# Antibody Fv design against a Burkholderiales DUF4936 family protein

Target sequence: MTDLYIYYRVPAGQAGALASKVRAMQAALGGGQLKRRPGEKDGLQTWMEVYASVTDDFPARLDRAAEEAGLQQHIDGLRHTEVFTDFN

Starting Fv, numbered sequentially along each chain: VH: QVQLQQPGAELVRPGASVKLSCKASGYTFTNNNINWFKQRPDQGLEWIGRINTFSLVTHYNQKFKDKAILTVDRSSSTAYMQLSSLTSEDSAVYYCTRNDGRSSSSFYNYYWGQGTSVTVSS VL: DVVMTQTPLSLPVSLGDQASISCRSSQTSLSYYGNNLLHWYLQKPGQSPKLLIYKVSNLASGVPDRFSGSGSGTDFTLKISRVEAEDLGVYFCSQIYDYSTTFGGGTKLEIK

All structures and binding changes below were predicted by computation, not measured.

## CDR-H2 and the surrounding loops

Round 1 put glutamate in place of VH Ser55, methionine in place of VL Leu30, lysine in place of VL Ser31 and tyrosine in place of VL Leu37. VH Ser55 had rested against target Gln14, VL Leu30 had no stable contact, and the other two had grazed target His80 and Leu78, respectively. The variant was predicted to perform far worse than the starting design. It had no reliable pose, leaving the cause unclear.

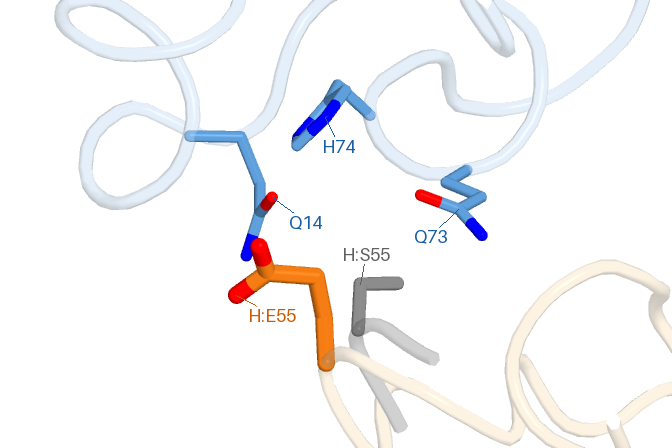
Glutamate in place of VH Ser55, overlaid on the earlier pose near target Gln14, Gln73 and His74 (old side chain gray, new orange, target blue). In every panel, a dashed line is a polar contact in that particular model; only those that persist from model to model count as bonds in the text.

Round 2 tried tyrosine in place of VH Phe54, which lay against target Gln73 and His74. This made for a better predicted binder and became the running best. The ring kept both contacts, while VL Asp98 gained contact with target Gly77 and a hydrogen bond to the Leu78 backbone. The benefit may therefore have come from a subtle reseating of the Fv.

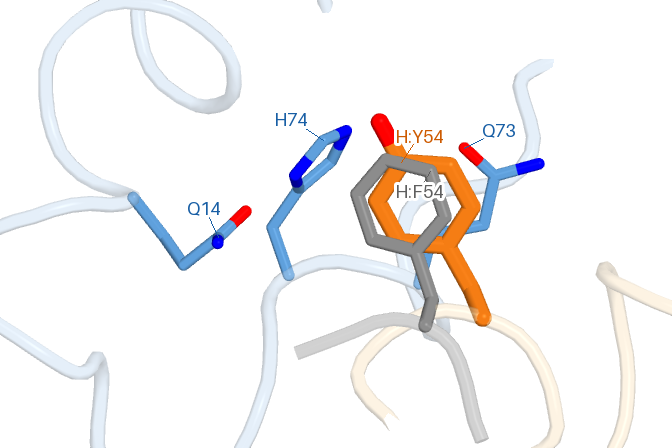
Tyrosine in place of VH Phe54, with target Gln14, Gln73 and His74.

Round 3 combined arginine in place of VH Ser103, serine in place of VH Phe107, asparagine in place of VL Tyr33 and arginine in place of VL Leu37. VH Phe107 had packed against target Leu78, which VL Leu37 brushed; VH Ser103 had skimmed target Asp63, and VL Tyr33 had no lasting partner. Predicted binding suffered badly. No dependable pose emerged, though stripping hydrophobic cover from target Leu78 was one plausible cause.

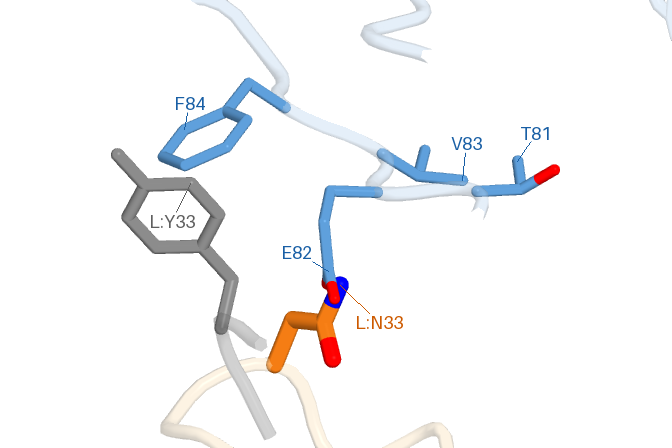
Asparagine in place of VL Tyr33, overlaid on the earlier pose near target Thr81, Glu82, Val83 and Phe84.

Round 4 put aspartate in place of VH Asn31, serine in place of VH Asn33, leucine in place of VH Tyr54 and lysine in place of VH Arg102. VH Asn31 had hydrogen-bonded to target Gln73 and the Glu67 backbone, and VH Tyr54 had covered target Gln73 and His74. VH Asn33 had grazed target Gln72, and VH Arg102 target Asp63 and Glu67.

The modelled result was an improvement in binding, and all four mutations were kept. VH Asp31 made only light contact, but VH Ser33 and Thr53 now hydrogen-bonded to target Gln73. VH Leu54 preserved the ring's contacts, and VH Lys102 settled against target Glu67. A smaller residue at VH 33 may have let target Gln73 nestle among polar partners, although no mutation was isolated.

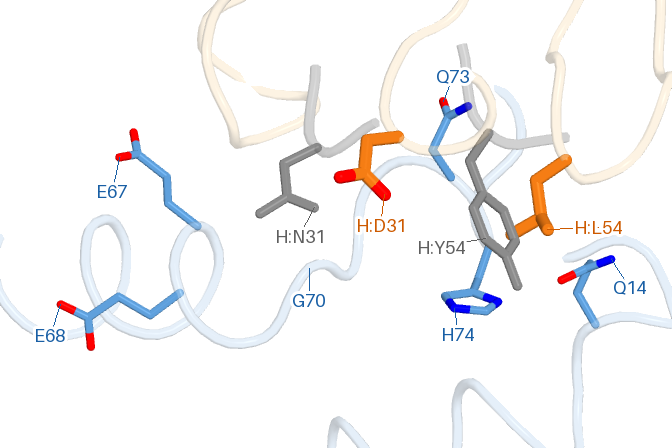
Leucine in place of VH Tyr54 and aspartate in place of VH Asn31, with target Gln14, Glu67, Gly70, Gln73 and His74.

## CDR-L1 and VH position 55

Round 5 tested phenylalanine in place of VL Tyr33, which by then lay across target Leu4, Pro59, Thr81 and Val83. Predicted binding stayed about where it was, as did the running best. The ring retained only target Pro59, suggesting that the hydroxyl and the wider contacts were dispensable here.

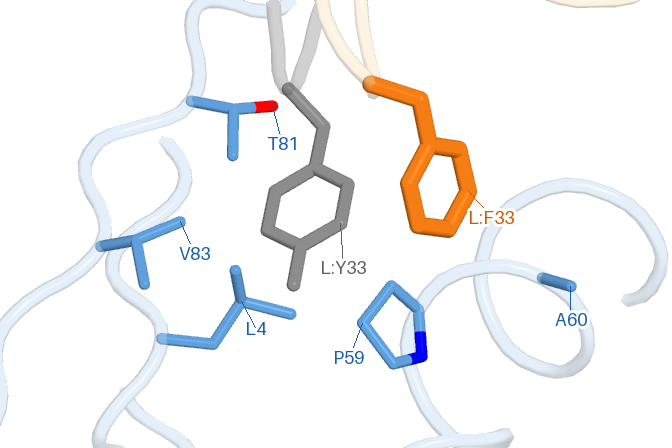
Phenylalanine in place of VL Tyr33, with target Leu4, Pro59, Thr81 and Val83.

Round 6 again used phenylalanine in place of VL Tyr33, adding asparagine in place of VH Ser55, the neighbor of target Gln14. The computed effect on binding was strongly unfavorable. VH Asn55 kept that contact and bonded to the target Gln73 backbone, while VL Phe33 met target Pro59 and Asp63. However, VH Leu54 lost target His74, VH His59 stopped packing against target Asp76, and VL Asp98 lost its bond to the target Leu78 backbone. Together, the mutations may have unsettled these anchors.

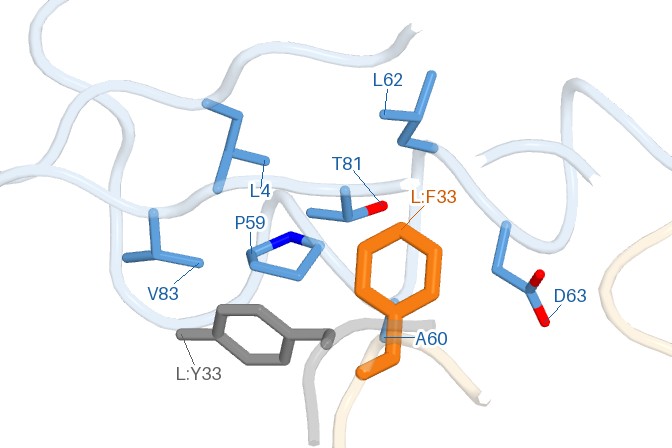
Phenylalanine in place of VL Tyr33, with target Leu4, Pro59, Leu62, Asp63, Thr81 and Val83.

Round 7 introduced glutamate in place of VL Ser31, which had no steady partner on the target. The variant was predicted to perform on par with the running best and was set aside. The glutamate found no partner either, probably explaining why its charge mattered little.

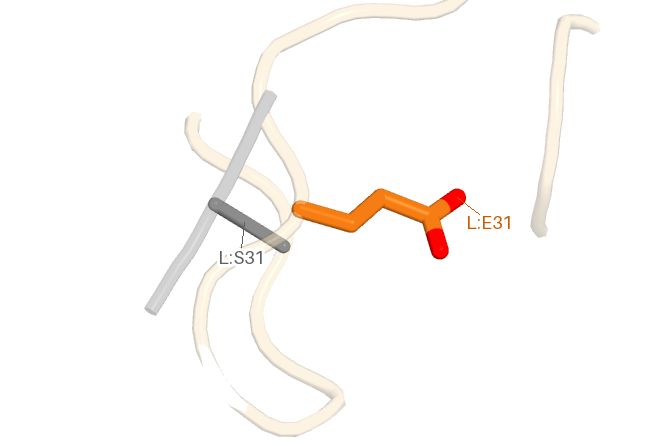
Glutamate in place of VL Ser31, with no target residue close enough to draw.

## CDR-H3 and the target's 63–73 stretch

Round 8 combined isoleucine in place of VH Ser33, tryptophan in place of VH Ser103, glutamate in place of VH Ser104 and arginine in place of VL Tyr97. VH Ser33 had bonded to target Gln73; the others had lightly touched the target around Asp63, Glu67, Gln72, Leu78 and Arg79. These made for a much worse predicted binder. The pose changed, with VH Trp103 against target Tyr7, Arg9, Thr46 and His80. Isoleucine could not supply the serine's hydrogen bond, and the larger CDR-H3 residues probably fitted the original site poorly.

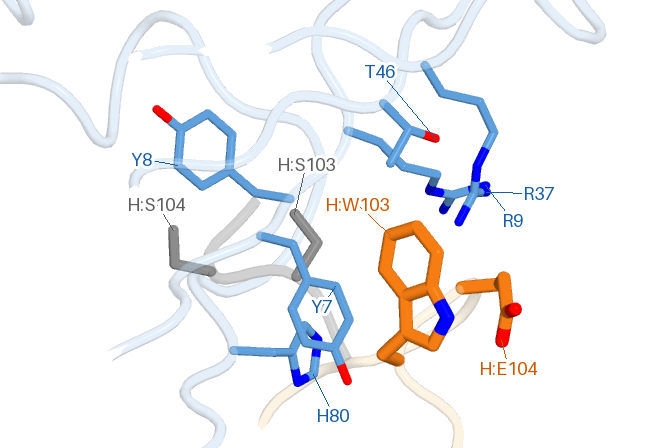
Tryptophan in place of VH Ser103 and glutamate in place of VH Ser104 near target Tyr7, Arg9, Thr46 and His80, with the old binder overlaid on the new pose.

Round 9 put serine in place of VH Thr53, methionine in place of VH Gly101, asparagine in place of VH Lys102 and valine in place of VL Tyr32. VH Thr53 had bonded to target Gln73, VH Gly101 had no stable contact, VH Lys102 had leaned on target Glu67, and VL Tyr32 had brushed target Pro59. Modelled binding suffered. VH Met101 reached target Gln72, but this apparently did not offset the fading contacts with target Gln73 and Glu67.

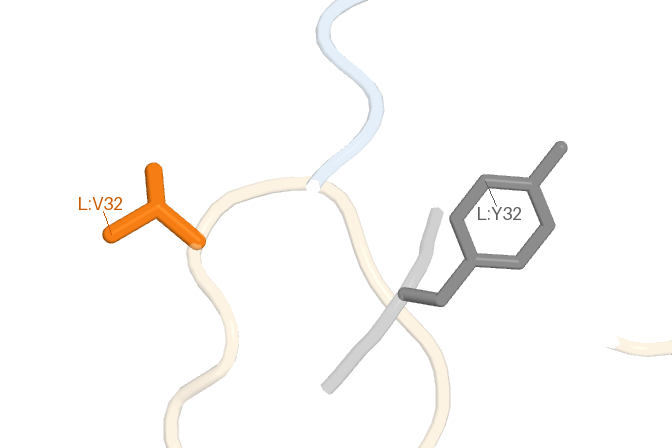
Valine in place of VL Tyr32, with the old binder overlaid on the new pose and no target residue close enough to draw.

Round 10 tried asparagine in place of VH Asp31, leucine in place of VH Asn32, lysine in place of VH Val57 and threonine in place of VH Lys102. The first two had grazed target Gln73, while the others packed against target Pro11 and Glu67, respectively. The predicted result was a large loss of binding. In a shifted pose, VH Lys57 formed a salt bridge with target Asp76, but VH His59 lost its hold there. VH Thr102 bonded to target Asp63, and VH Asp100 came near target Glu67, where like charges probably repelled.

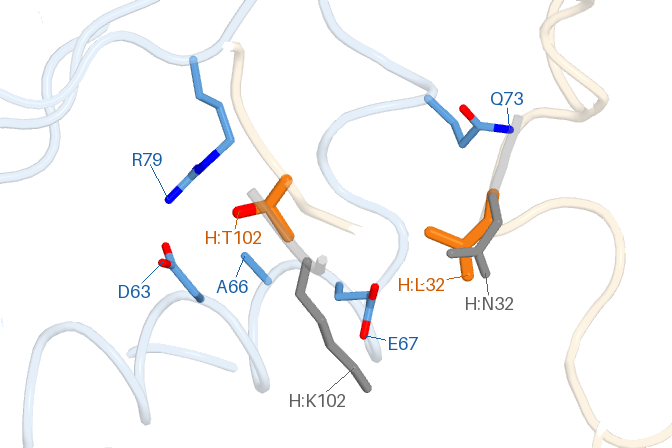
Threonine in place of VH Lys102 and leucine in place of VH Asn32 near target Asp63, Glu67 and Gln73, with the old binder overlaid on the new pose.

Round 11 paired leucine in place of VH Lys102, beside target Glu67, with arginine in place of VH Ser104, which skimmed target Gln72, Leu78 and Arg79. Predicted binding got worse. VH Leu102 moved onto target Gln72 and VH Arg104 onto target Asp63, so a positive charge at the new position seemingly could not substitute for the original arrangement.

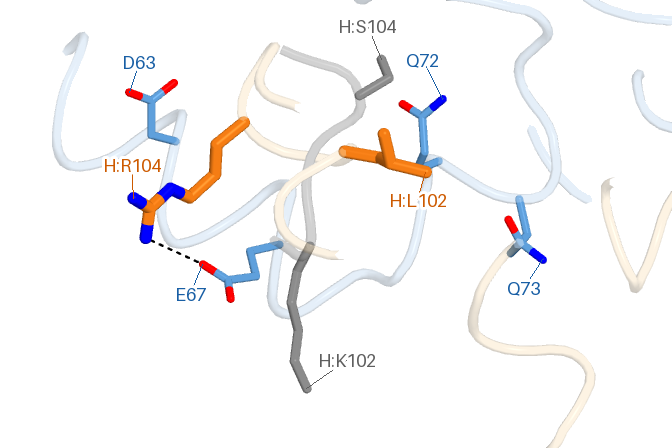
Arginine in place of VH Ser104 and leucine in place of VH Lys102 near target Asp63, Glu67, Gln72 and Gln73, with the old binder overlaid on the new pose.

## CDR-L3 and the heavy-chain loops

Round 12 placed glutamine in place of VH Leu54, against target Gln73 and His74, and alanine in place of VL Asp98, which bonded to target His80 and the Leu78 backbone. The computed verdict on binding was unfavorable. The glutamine kept both contacts, but the alanine made none, and VL Tyr99 lost its bond to the target Asp76 backbone. Losing these CDR-L3 hydrogen bonds was the likelier cause.

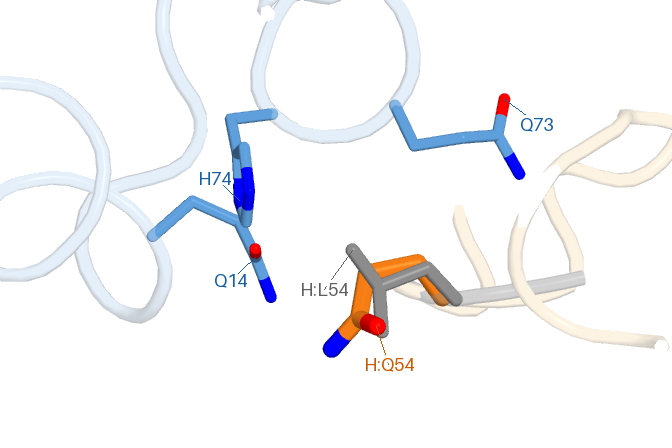
Glutamine in place of VH Leu54, with target Gln14, Gln73 and His74.

Round 13 used asparagine in place of VH Asp100 and valine in place of VL Ile96, neither of which had steadily touched the target. The variant was predicted to outperform the running best and replaced it. VL Val96 only brushed target Leu78, and VH Asn100 remained without a partner. Yet VH Asn32 gained a backbone bond to target Gln73, and VH Lys102 gained one to target Glu67 along with contact at Gly70. Removing a negative charge may have let CDR-H3 approach the acidic helix, though the mutations were not separated.

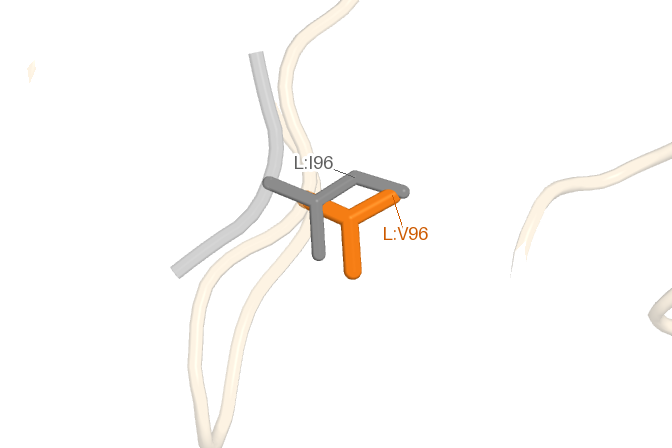
Valine in place of VL Ile96, with no target residue close enough to draw.

Round 14 tried asparagine in place of VH Ser55, against target Gln14, and isoleucine in place of VH Val57, which grazed target Pro11 and Asp76. These left predicted binding essentially unchanged and were not kept. VH Asn55 held target Gln14 and VH Ile57 packed against target Pro11, while VL Tyr32 lost target Arg79. The asparagine's tolerance here suggested that the loss in round 6 depended on context.

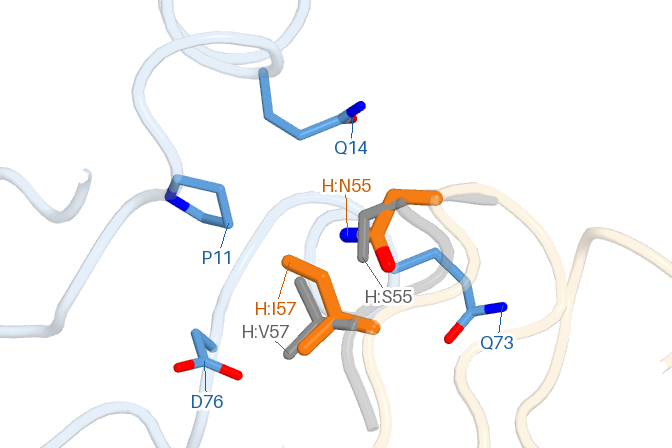
Asparagine in place of VH Ser55 and isoleucine in place of VH Val57, with target Pro11, Gln14, Gln73 and Asp76.

Round 15 tested glycine in place of VH Ser103, which now packed against target Ala66 and Glu67 and bonded to the latter through both backbone and side chain. Modelled binding suffered. The glycine merely skimmed target Gln72 and Gln73, and VH Asn32, Ser33 and Ser104 lost hydrogen bonds to that pair. The serine had probably both gripped target Glu67 and steadied the loop.

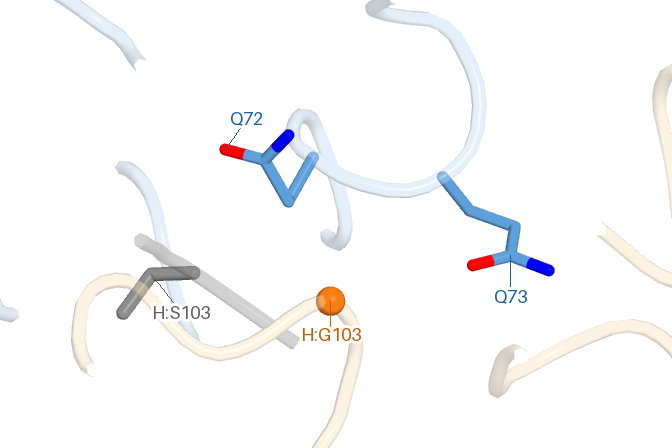
Glycine in place of VH Ser103 near target Gln72 and Gln73, with the old binder overlaid on the new pose.

## CDR-L2

Round 16 put arginine in place of VL Leu59, which had no stable target contact. The predicted result was no real change in binding, and the running best stood. The arginine also stayed clear of the target, the likely reason it mattered little.

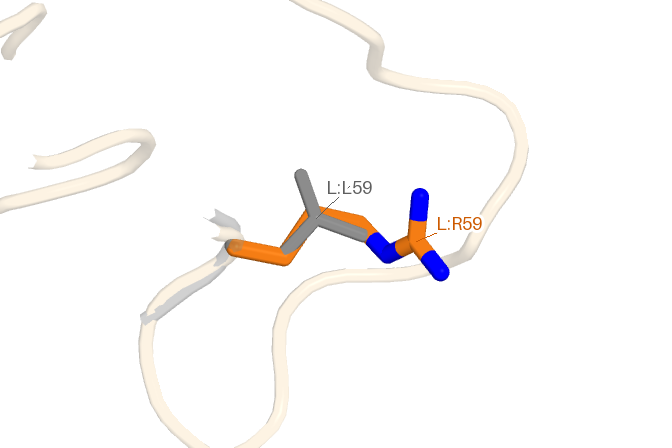
Arginine in place of VL Leu59, with no target residue close enough to draw.

## The interface as a whole

The best design came from round 13 and was predicted to bind far better than the start, with a confidently modelled interface. It differed at VH Asp31, Ser33, Leu54, Asn100 and Lys102, and at VL Val96.

Its sequence: VH: QVQLQQPGAELVRPGASVKLSCKASGYTFTDNSINWFKQRPDQGLEWIGRINTLSLVTHYNQKFKDKAILTVDRSSSTAYMQLSSLTSEDSAVYYCTRNNGKSSSSFYNYYWGQGTSVTVSS VL: DVVMTQTPLSLPVSLGDQASISCRSSQTSLSYYGNNLLHWYLQKPGQSPKLLIYKVSNLASGVPDRFSGSGSGTDFTLKISRVEAEDLGVYFCSQVYDYSTTFGGGTKLEIK

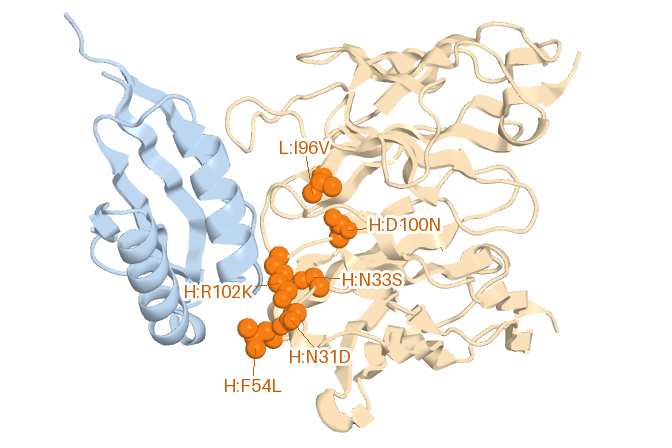
The final complex, with the target pale blue, the binder pale orange and side chains differing from the start as orange spheres.

The predictions favored surrounding target Gln73 with hydrogen bonds, from the backbones of VH Thr30 and Asn32 and from small polar residues at VH 33, 52 and 53. Leucine at VH 54 was enough to cover target Gln73 and His74. Along target Asp63, Glu67 and Gln72, they favored lysine at VH 102, serines at VH 103–106 and a neutral residue at VH 100. The target's 76–80 stretch was best served by hydrogen bonds from VH His59 and VL Asp98, with aromatic packing from VH Phe107 and VL Tyr99. VL Tyr32 and Tyr33 added further aromatic cover, the latter also tolerating phenylalanine on its own.

The predictions disfavored glycine at VH 103. They also weighed against bulky or charged residues at VH 103 and 104 and against removing VH Phe107 or VL Asp98, although that evidence came from combined mutations. Adding charge away from the target, as with VL Glu31 or Arg59, brought no predicted benefit.